Edits to a minibinder against a bacterial CYTH domain-containing protein

The starting design is an 89-residue minibinder with three helices, each of which touches the target, a bacterial CYTH domain-containing protein. All structures and rankings here come from computation rather than measurement.

Target sequence: MPLEIERKYLVTGMEWKQSASKPVRLCQKYIPLAAEQKGVIRIRIAGEKAFLTLKTPQVGISRGEFEYEIPPKDAEELMETFCPGHAVDKLRYIVEYEGKKWEIDEFLGSHAGLILAEIELSDAEESFAVPPWIGKEVSGDFHYSNSYLAGHPK

Starting design: MERISKEELLEEFEEFRDMLKSLIERFEEVLRRNPDGRSLRRLYNILVAMLDIVDDIMEEVSSSSSSPESILASFRRRVERALRRLLSR

The predicted pose of the binder on its target:
């Protein structure tokens, strides 16, 4: 069971692009679940690769996350068959800032204009330098989850 | 920072099991109408394997002295092994 601790922020400037990696395009859809079910089933196309991701419900710090590469044509068939909602479509960049890697997601399509940054931490109390292009923290805000954004196009 | 109890773990696996059952039923309906769907059949087999693992894990939570964390690690490893076998074709 991987234990992942991440912090998520709005991005308020564009300075990060000067030091950013080449992006990978991420296009993803969700297989709908009943409203009371709290797990996540996601199909993601990332560049030329595709993935099936299953997340068990989270309680405390424990959550199962199982991500496995699948053939891209399998992913396309799953999306056509089971994923009627809108895609989340974004460019993912990597930016290193003072020894830490940041993932910057620049959203495309219906959420164009939204830019989110995430940093993965080794523990909840790890300190890190905050870049000047980092804005409001939205880590616990459900409205900035990919599943919510997929269901609520602008 | 809370540790999950065995009772909470059982509840989460029950929810996950119900989710898997619902999805398996949806796959069965589609495969009945399109029996030549190799991609869907492969993924269906993965979901069925995961359901079997969940049932076994829930029994282990009830009958074992292992910690919730150890049981979750075992679950992850068993699912990964099943996926590797079923996607390797």
């Amino acid at each position: 069971m991987p234990l992942e601790i991440e912090r998520k922020y709005l991005v308020t400037g564009m300075e990060w692009k000067q030091s950013a990696s080449k992006p990978v395009r991420l296009c993803q859809k969700y297989i709908p679940l009943a409203a009371e079910q709290k797990g996540v089933i996601r199909i993601r196309i990332a560049g030329e690769k595709a993935f099936l991701t299953l997340k068990t419900p989270q309680v405390g710090i424990s959550r199962g996350e199982f991500e496995y590469e699948i053939p891209p044509k399998d992913a396309e068939e799953l999306m056509e068959t089971f994923c009627p909602g809108h895609a989340v479509d974004k460019l993912r960049y990597i930016v290193e800032y003072e020894g830490k890697k940041w993932e910057i997601d620049e959203f495309l399509g219906s959420h164009a204009g939204l830019i989110l940054a995430e940093i993965e931490l080794s523990d909840a109390e790890e300190s890190f330098a905050v870049p000047p292009w980092i804005g409001k923290e939205v880590s616990g805000d459900f409205h900035y989850s990919n599943s919510y954004l997929a269901g609520h196009p602008k | 920072m809370e540790r999950i109890s065995k009772e909470e773990l059982l509840e989460e696996f029950e929810e996950f099991r119900d989710m898997l059952k619902s999805l398996i039923e949806r796959f069965e309906e589609v495969l009945r109408r399109n029996p030549d769907g190799r991609s869907l059949r492969r993924l269906y087999n993965i979901l069925v394997a995961m359901l079997d693992i969940v049932d076994d894990i829930m029994e282990e939570v009830s009958s074992s002295s292992s910690s919730p964390e150890s049981i979750l690690a075992s679950f992850r490893r068993r699912v990964e092994r099943a996926l590797r076998r079923l996607l390797s074709r």

On binder helix 1, E15 and F16 lie against target loop residues P57 and T56, while M19, L23, F27 and V30 cover a largely nonpolar surface including target I31, I41, L78 and F82. Helix 2 brings binder S39 and R42 to an acidic patch at target D74 and E77. On helix 3, binder L72, F75 and L83 meet target M1, F66 and Y68. Each mutant edits the reference, meaning the best binder so far, and its edits carry forward only if it ranks higher.

M1S+D55L ranks about level with the starting design. Neither original residue has a lasting target contact. Binder S1 only grazes target I61 and L55 stays out of the interface, though binder S22 gains a hydrogen bond to target Q37.

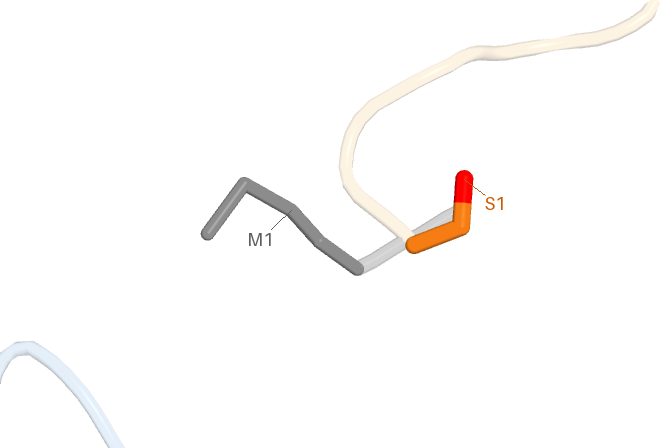
M1S, with the old binder overlaid on the new pose, has no target residue near enough to draw; close-ups show old side chains in gray, new ones in orange and target residues in blue. Here and below, any dashes link polar atoms that lie close in one sampled model; the description keeps to bonds found in a majority of the models.

R26P+F27I is predicted to weaken binding. Binder R26 hydrogen-bonds to the backbone of target P32 and rests on target F82, and proline does neither. Binder I27 keeps target F82 but loses L78. Proline also tends to disrupt helices, so either edit could contribute.

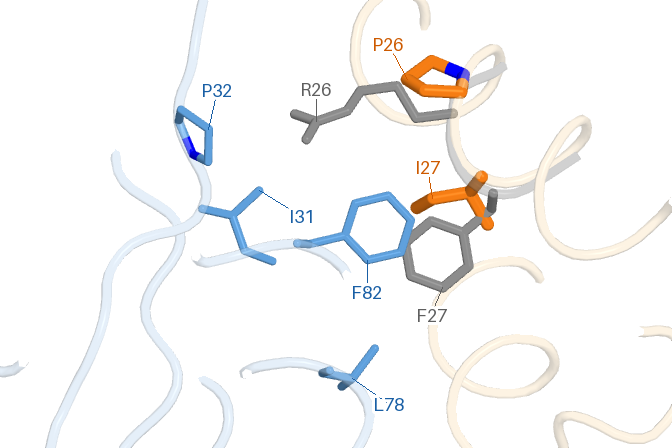
R26P and F27I beside target I31, P32, L78 and F82.

E8M+F75L ranks lower than the reference. Binder position 8 brushes target V59 either way, and L75 still meets target F66. The contacts offer no clear cause, although leucine may fit that aromatic ring less well than phenylalanine does.

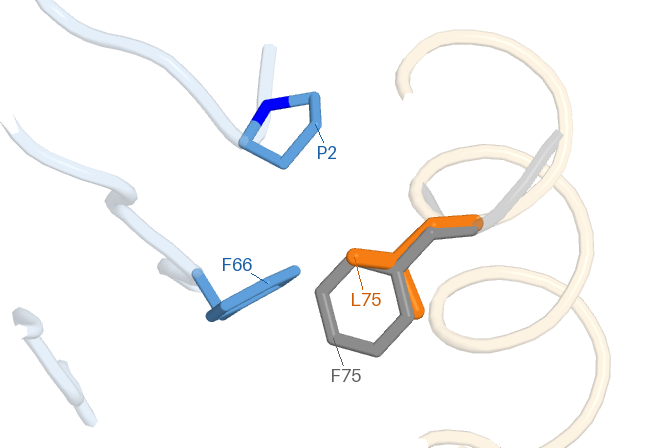
F75L near target P2 and F66, with the old binder overlaid on the new pose.

E15R+S39D is predicted to weaken binding greatly. The mutant cannot be placed reliably, so its contacts are unknown. In the reference, binder E15 rests on target P57, and binder S39 hydrogen-bonds to target D74 and E77. Those acids would plausibly repel an aspartate, but the charge reversal at binder position 15 may also matter.

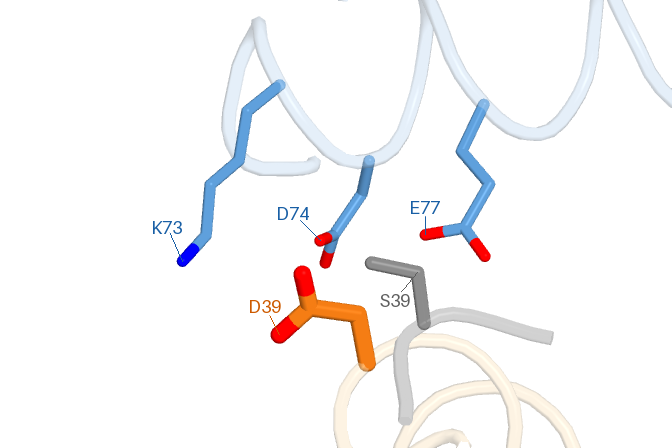
S39D with target K73, D74 and E77.

I4M+E80L ranks far lower, and no dependable pose emerges. In the reference, binder I4 only skims target S62 and binder E80 has no stable target partner, so the contacts leave this drop unexplained.

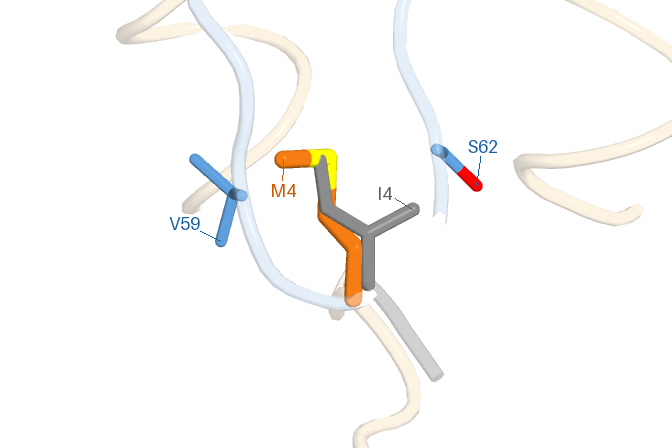
I4M near target V59 and S62, with the mutant overlaid on the earlier pose.

With L40N+V79L, predicted binding is essentially unchanged. Binder N40 stays against target E77, as leucine does, and its amide adds a hydrogen bond to target T81. The longer binder L79 turns a glancing contact with target Y68 into packing, and binder S22 bonds to target Q37. These extra contacts bring no clear gain.

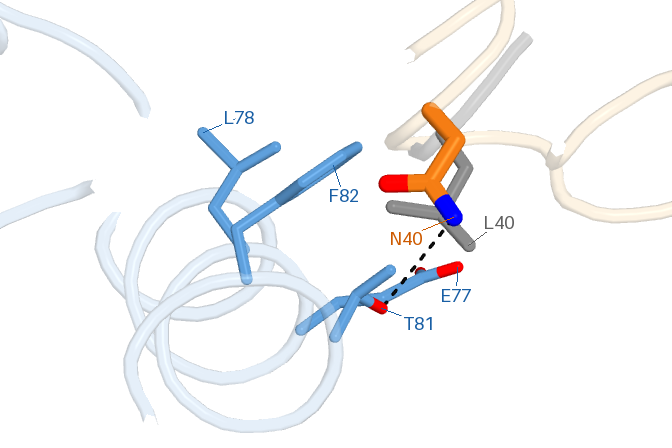
L40N among target E77, L78, T81 and F82.

R26Q+L43A ranks about the same as the reference. Binder Q26 gives up target F82 but preserves the hydrogen bond to the target P32 backbone, suggesting that this position can do without a charge. The small binder A43 keeps target L78 and loses D74. New contacts from binder E12 to target S62 and binder L40 to target F82 may compensate.

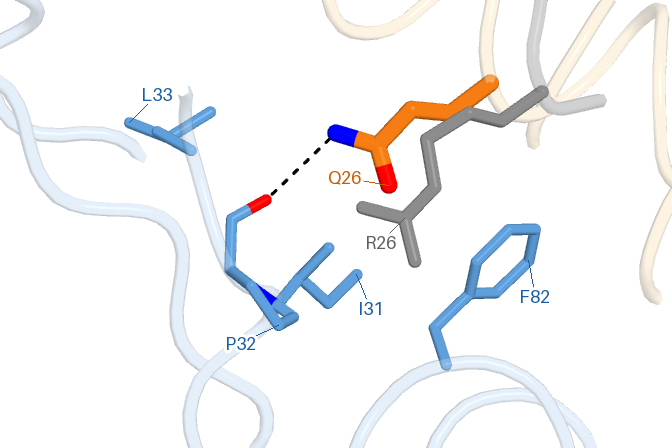
R26Q beside target I31, P32, L33 and F82.

For E12A+R42A, the prediction is weaker binding. Binder A42 cannot form the salt bridge that R42 makes with target D74. Binder position 12 touches the target only lightly, at V59 before and at P57 and V59 after. The lost charge pair is the likelier cause, though it is not tested alone.

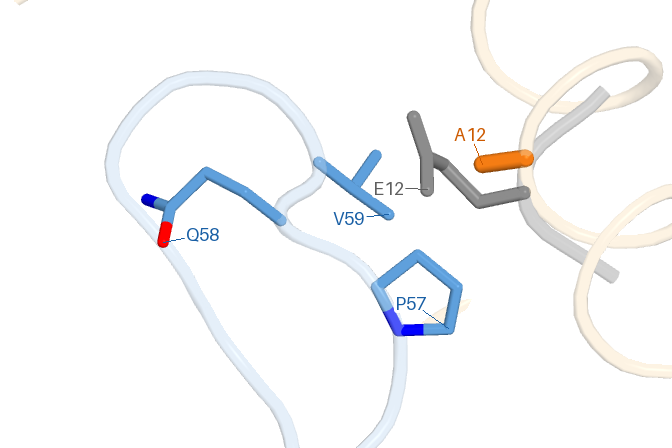
E12A near target P57, Q58 and V59.

N34L+L72H leaves the ranking about where it is. Binder position 34 remains outside the interface. Binder H72 retains leucine's contact with target M1, hydrogen-bonds to its backbone and reaches target P2, while binder S22 bonds to target Q37. This end of the target appears to accept either a polar ring or an aliphatic side chain.

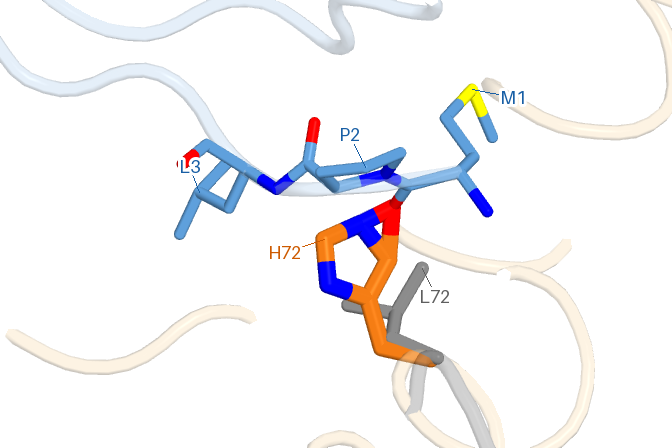
L72H with target M1, P2 and L3, the old binder overlaid on the new pose.

S39Y+R76Y ranks lower, and the binder shifts on the target. Binder Y39 keeps the hydrogen bond to target E77 but loses the one to D74. Binder Y76 lies against target G64 and F66, where arginine has no steady contact. Helix 3 gains further packing, but binder E15, F27 and L40 lose target P57, L78 and E77, respectively. The bulky rings may add contacts at the expense of the overall fit.

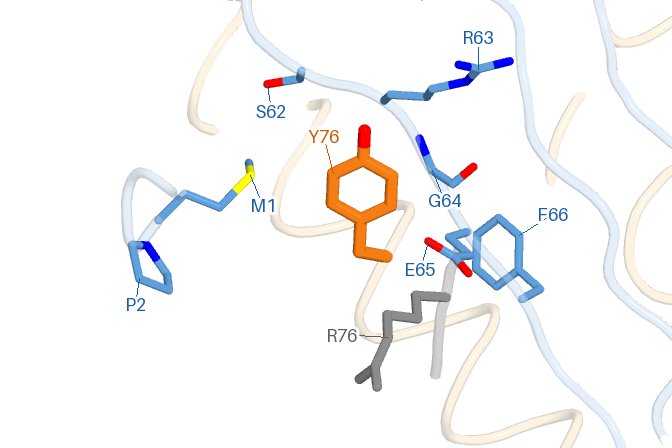
R76Y with target M1, P2 and S62 through F66.

E15D+F75K is predicted to weaken binding sharply, leaving no trustworthy pose. Aspartate shortens the binder side chain that rests on target P57, and lysine puts a charge where a ring meets target F66. Losing that aromatic pairing is a plausible cause, but the two effects cannot be separated.

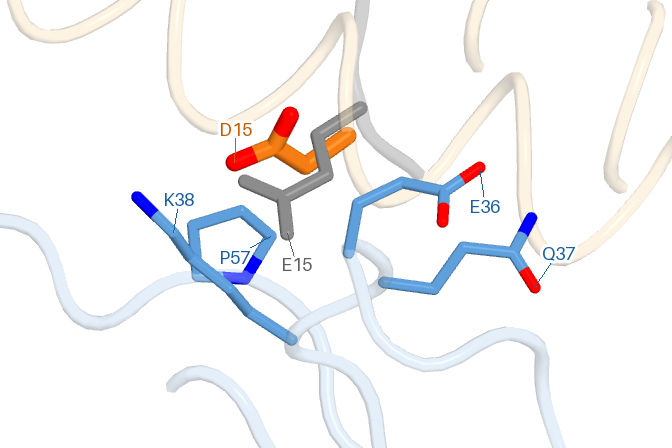
E15D with target E36, Q37, K38 and P57.

E2L+L87M ranks higher and replaces the starting design as the reference. Binder L87 only grazes target E69, whereas the longer, flexible M87 settles against the nonpolar target residues I70 and P71. Binder position 2 goes from no lasting contact to brushing target D123. Binder M19 also picks up target V40, and binder S22 bonds to target Q37. The new packing at position 87 seems the likeliest contributor, though neither edit is isolated.

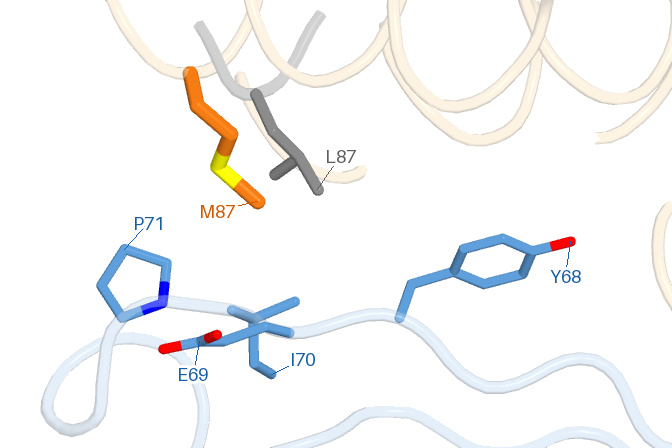
L87M beside target Y68, E69, I70 and P71.

M19L+L20I is predicted to strengthen binding further, so both edits join the reference. Binder M19 lies against target G39, V40, L54 and K55; L19 keeps G39 and L54 and exchanges the others for target L33. Binder position 20 just touches target L54 in either form. A branched side chain at position 19 may fit better between the target leucines, although I20 could help indirectly.

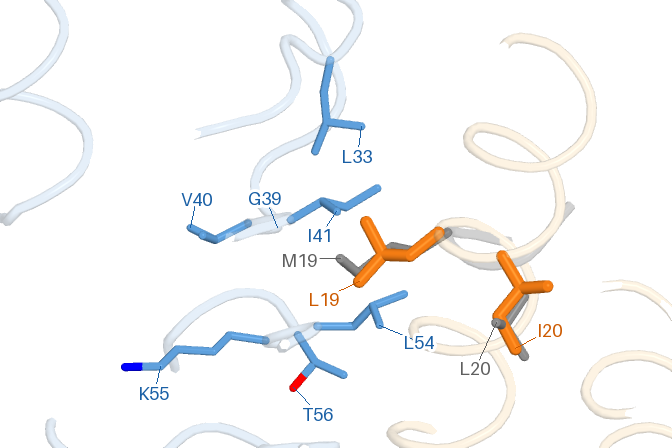
M19L and L20I with target L33, G39, V40, I41, L54, K55 and T56.

F16W+E80D ranks far lower than this updated reference, in which binder F16 sits on target L54 and F66. W16 keeps both and adds target T56 and G64, while binder D80 gains a faint contact with target Y68. However, binder E12 loses target M1 and its hydrogen bond to the target G64 backbone, and binder F13 loses target F66. The larger ring may crowd out its neighbors.

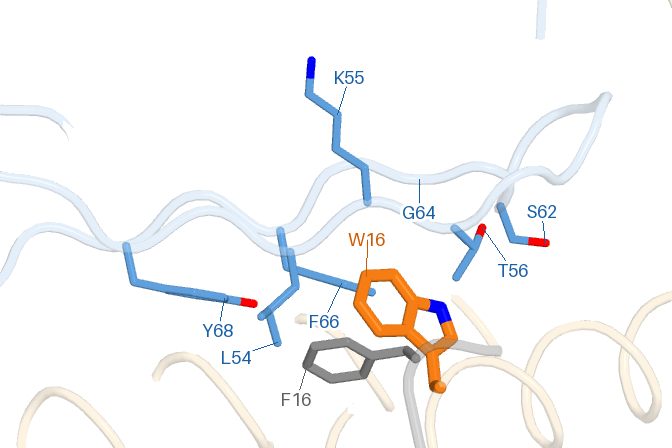
F16W among target L54, K55, T56, S62, G64, F66 and Y68.

F16W+R76L is expected to weaken binding by a wide margin. Binder W16 trades target L54 and F66 for T56 and G64. Binder L76 and L72 both gain target P2, but binder E12, F13 and L19 lose target M1, F66 and L54, respectively. Similar losses with different partner edits point to the tryptophan, although it is never tested alone.

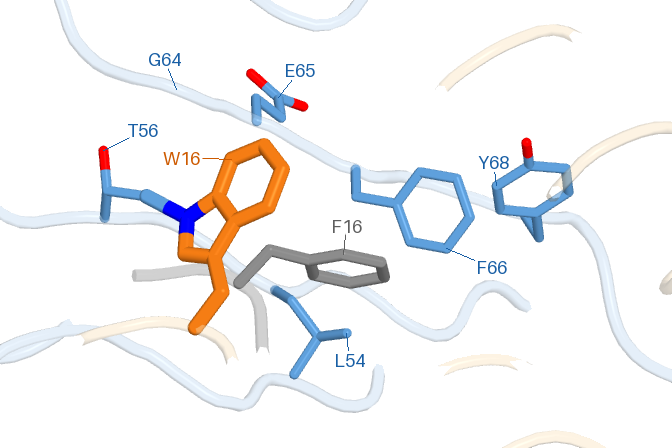
F16W with target L54, T56, G64, E65, F66 and Y68.

The best design overall is E2L+M19L+L20I+L87M. It ranks far higher than the starting design, and its interface is predicted with confidence.

Final design: MLRISKEELLEEFEEFRDLIKSLIERFEEVLRRNPDGRSLRRLYNILVAMLDIVDDIMEEVSSSSSSPESILASFRRRVERALRRLMSR

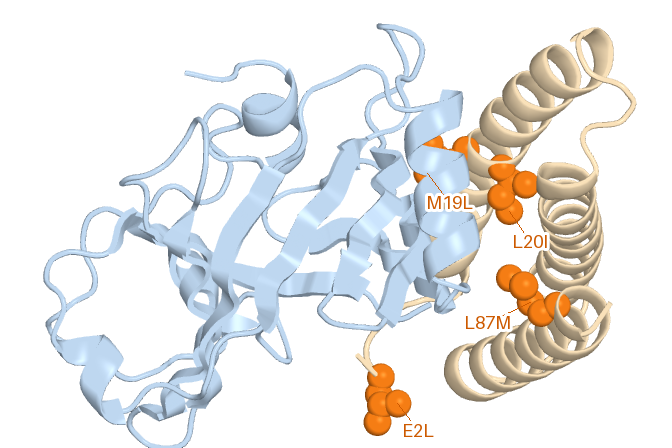
The final complex, with the target in pale blue, the binder in pale orange and side chains that differ from the start as orange spheres.

The predictions favor a binder with well-fitted nonpolar side chains along helices 1 and 3. Binder F13, F16 and F75 surround target F66, L19 sits against target L33 and L54, and L23 covers target I31 and I41. Binder F27, V30 and L43 cover the target helix around L78 and F82. Binder M50, V79 and L83 meet target Y68, and M87 extends the interface to target I70 and P71.

Polar contacts border this surface. The favored design has a positive residue at binder position 42 for target D74, a small neutral hydrogen-bond donor at 39 for target E77, and a donor at 26 for the target P32 backbone. Binder R3 pairs with target D123, E12 bonds to target T56 and G64, and S22 bonds to target Q37.

With the caution that every edit is tested in a pair, the predictions argue against tryptophan at binder position 16, proline at 26, an acid or bulky ring at 39, and replacing binder E15, F27, R42 or F75. They also disfavor adding bulk that gains contacts at one position while displacing those around it.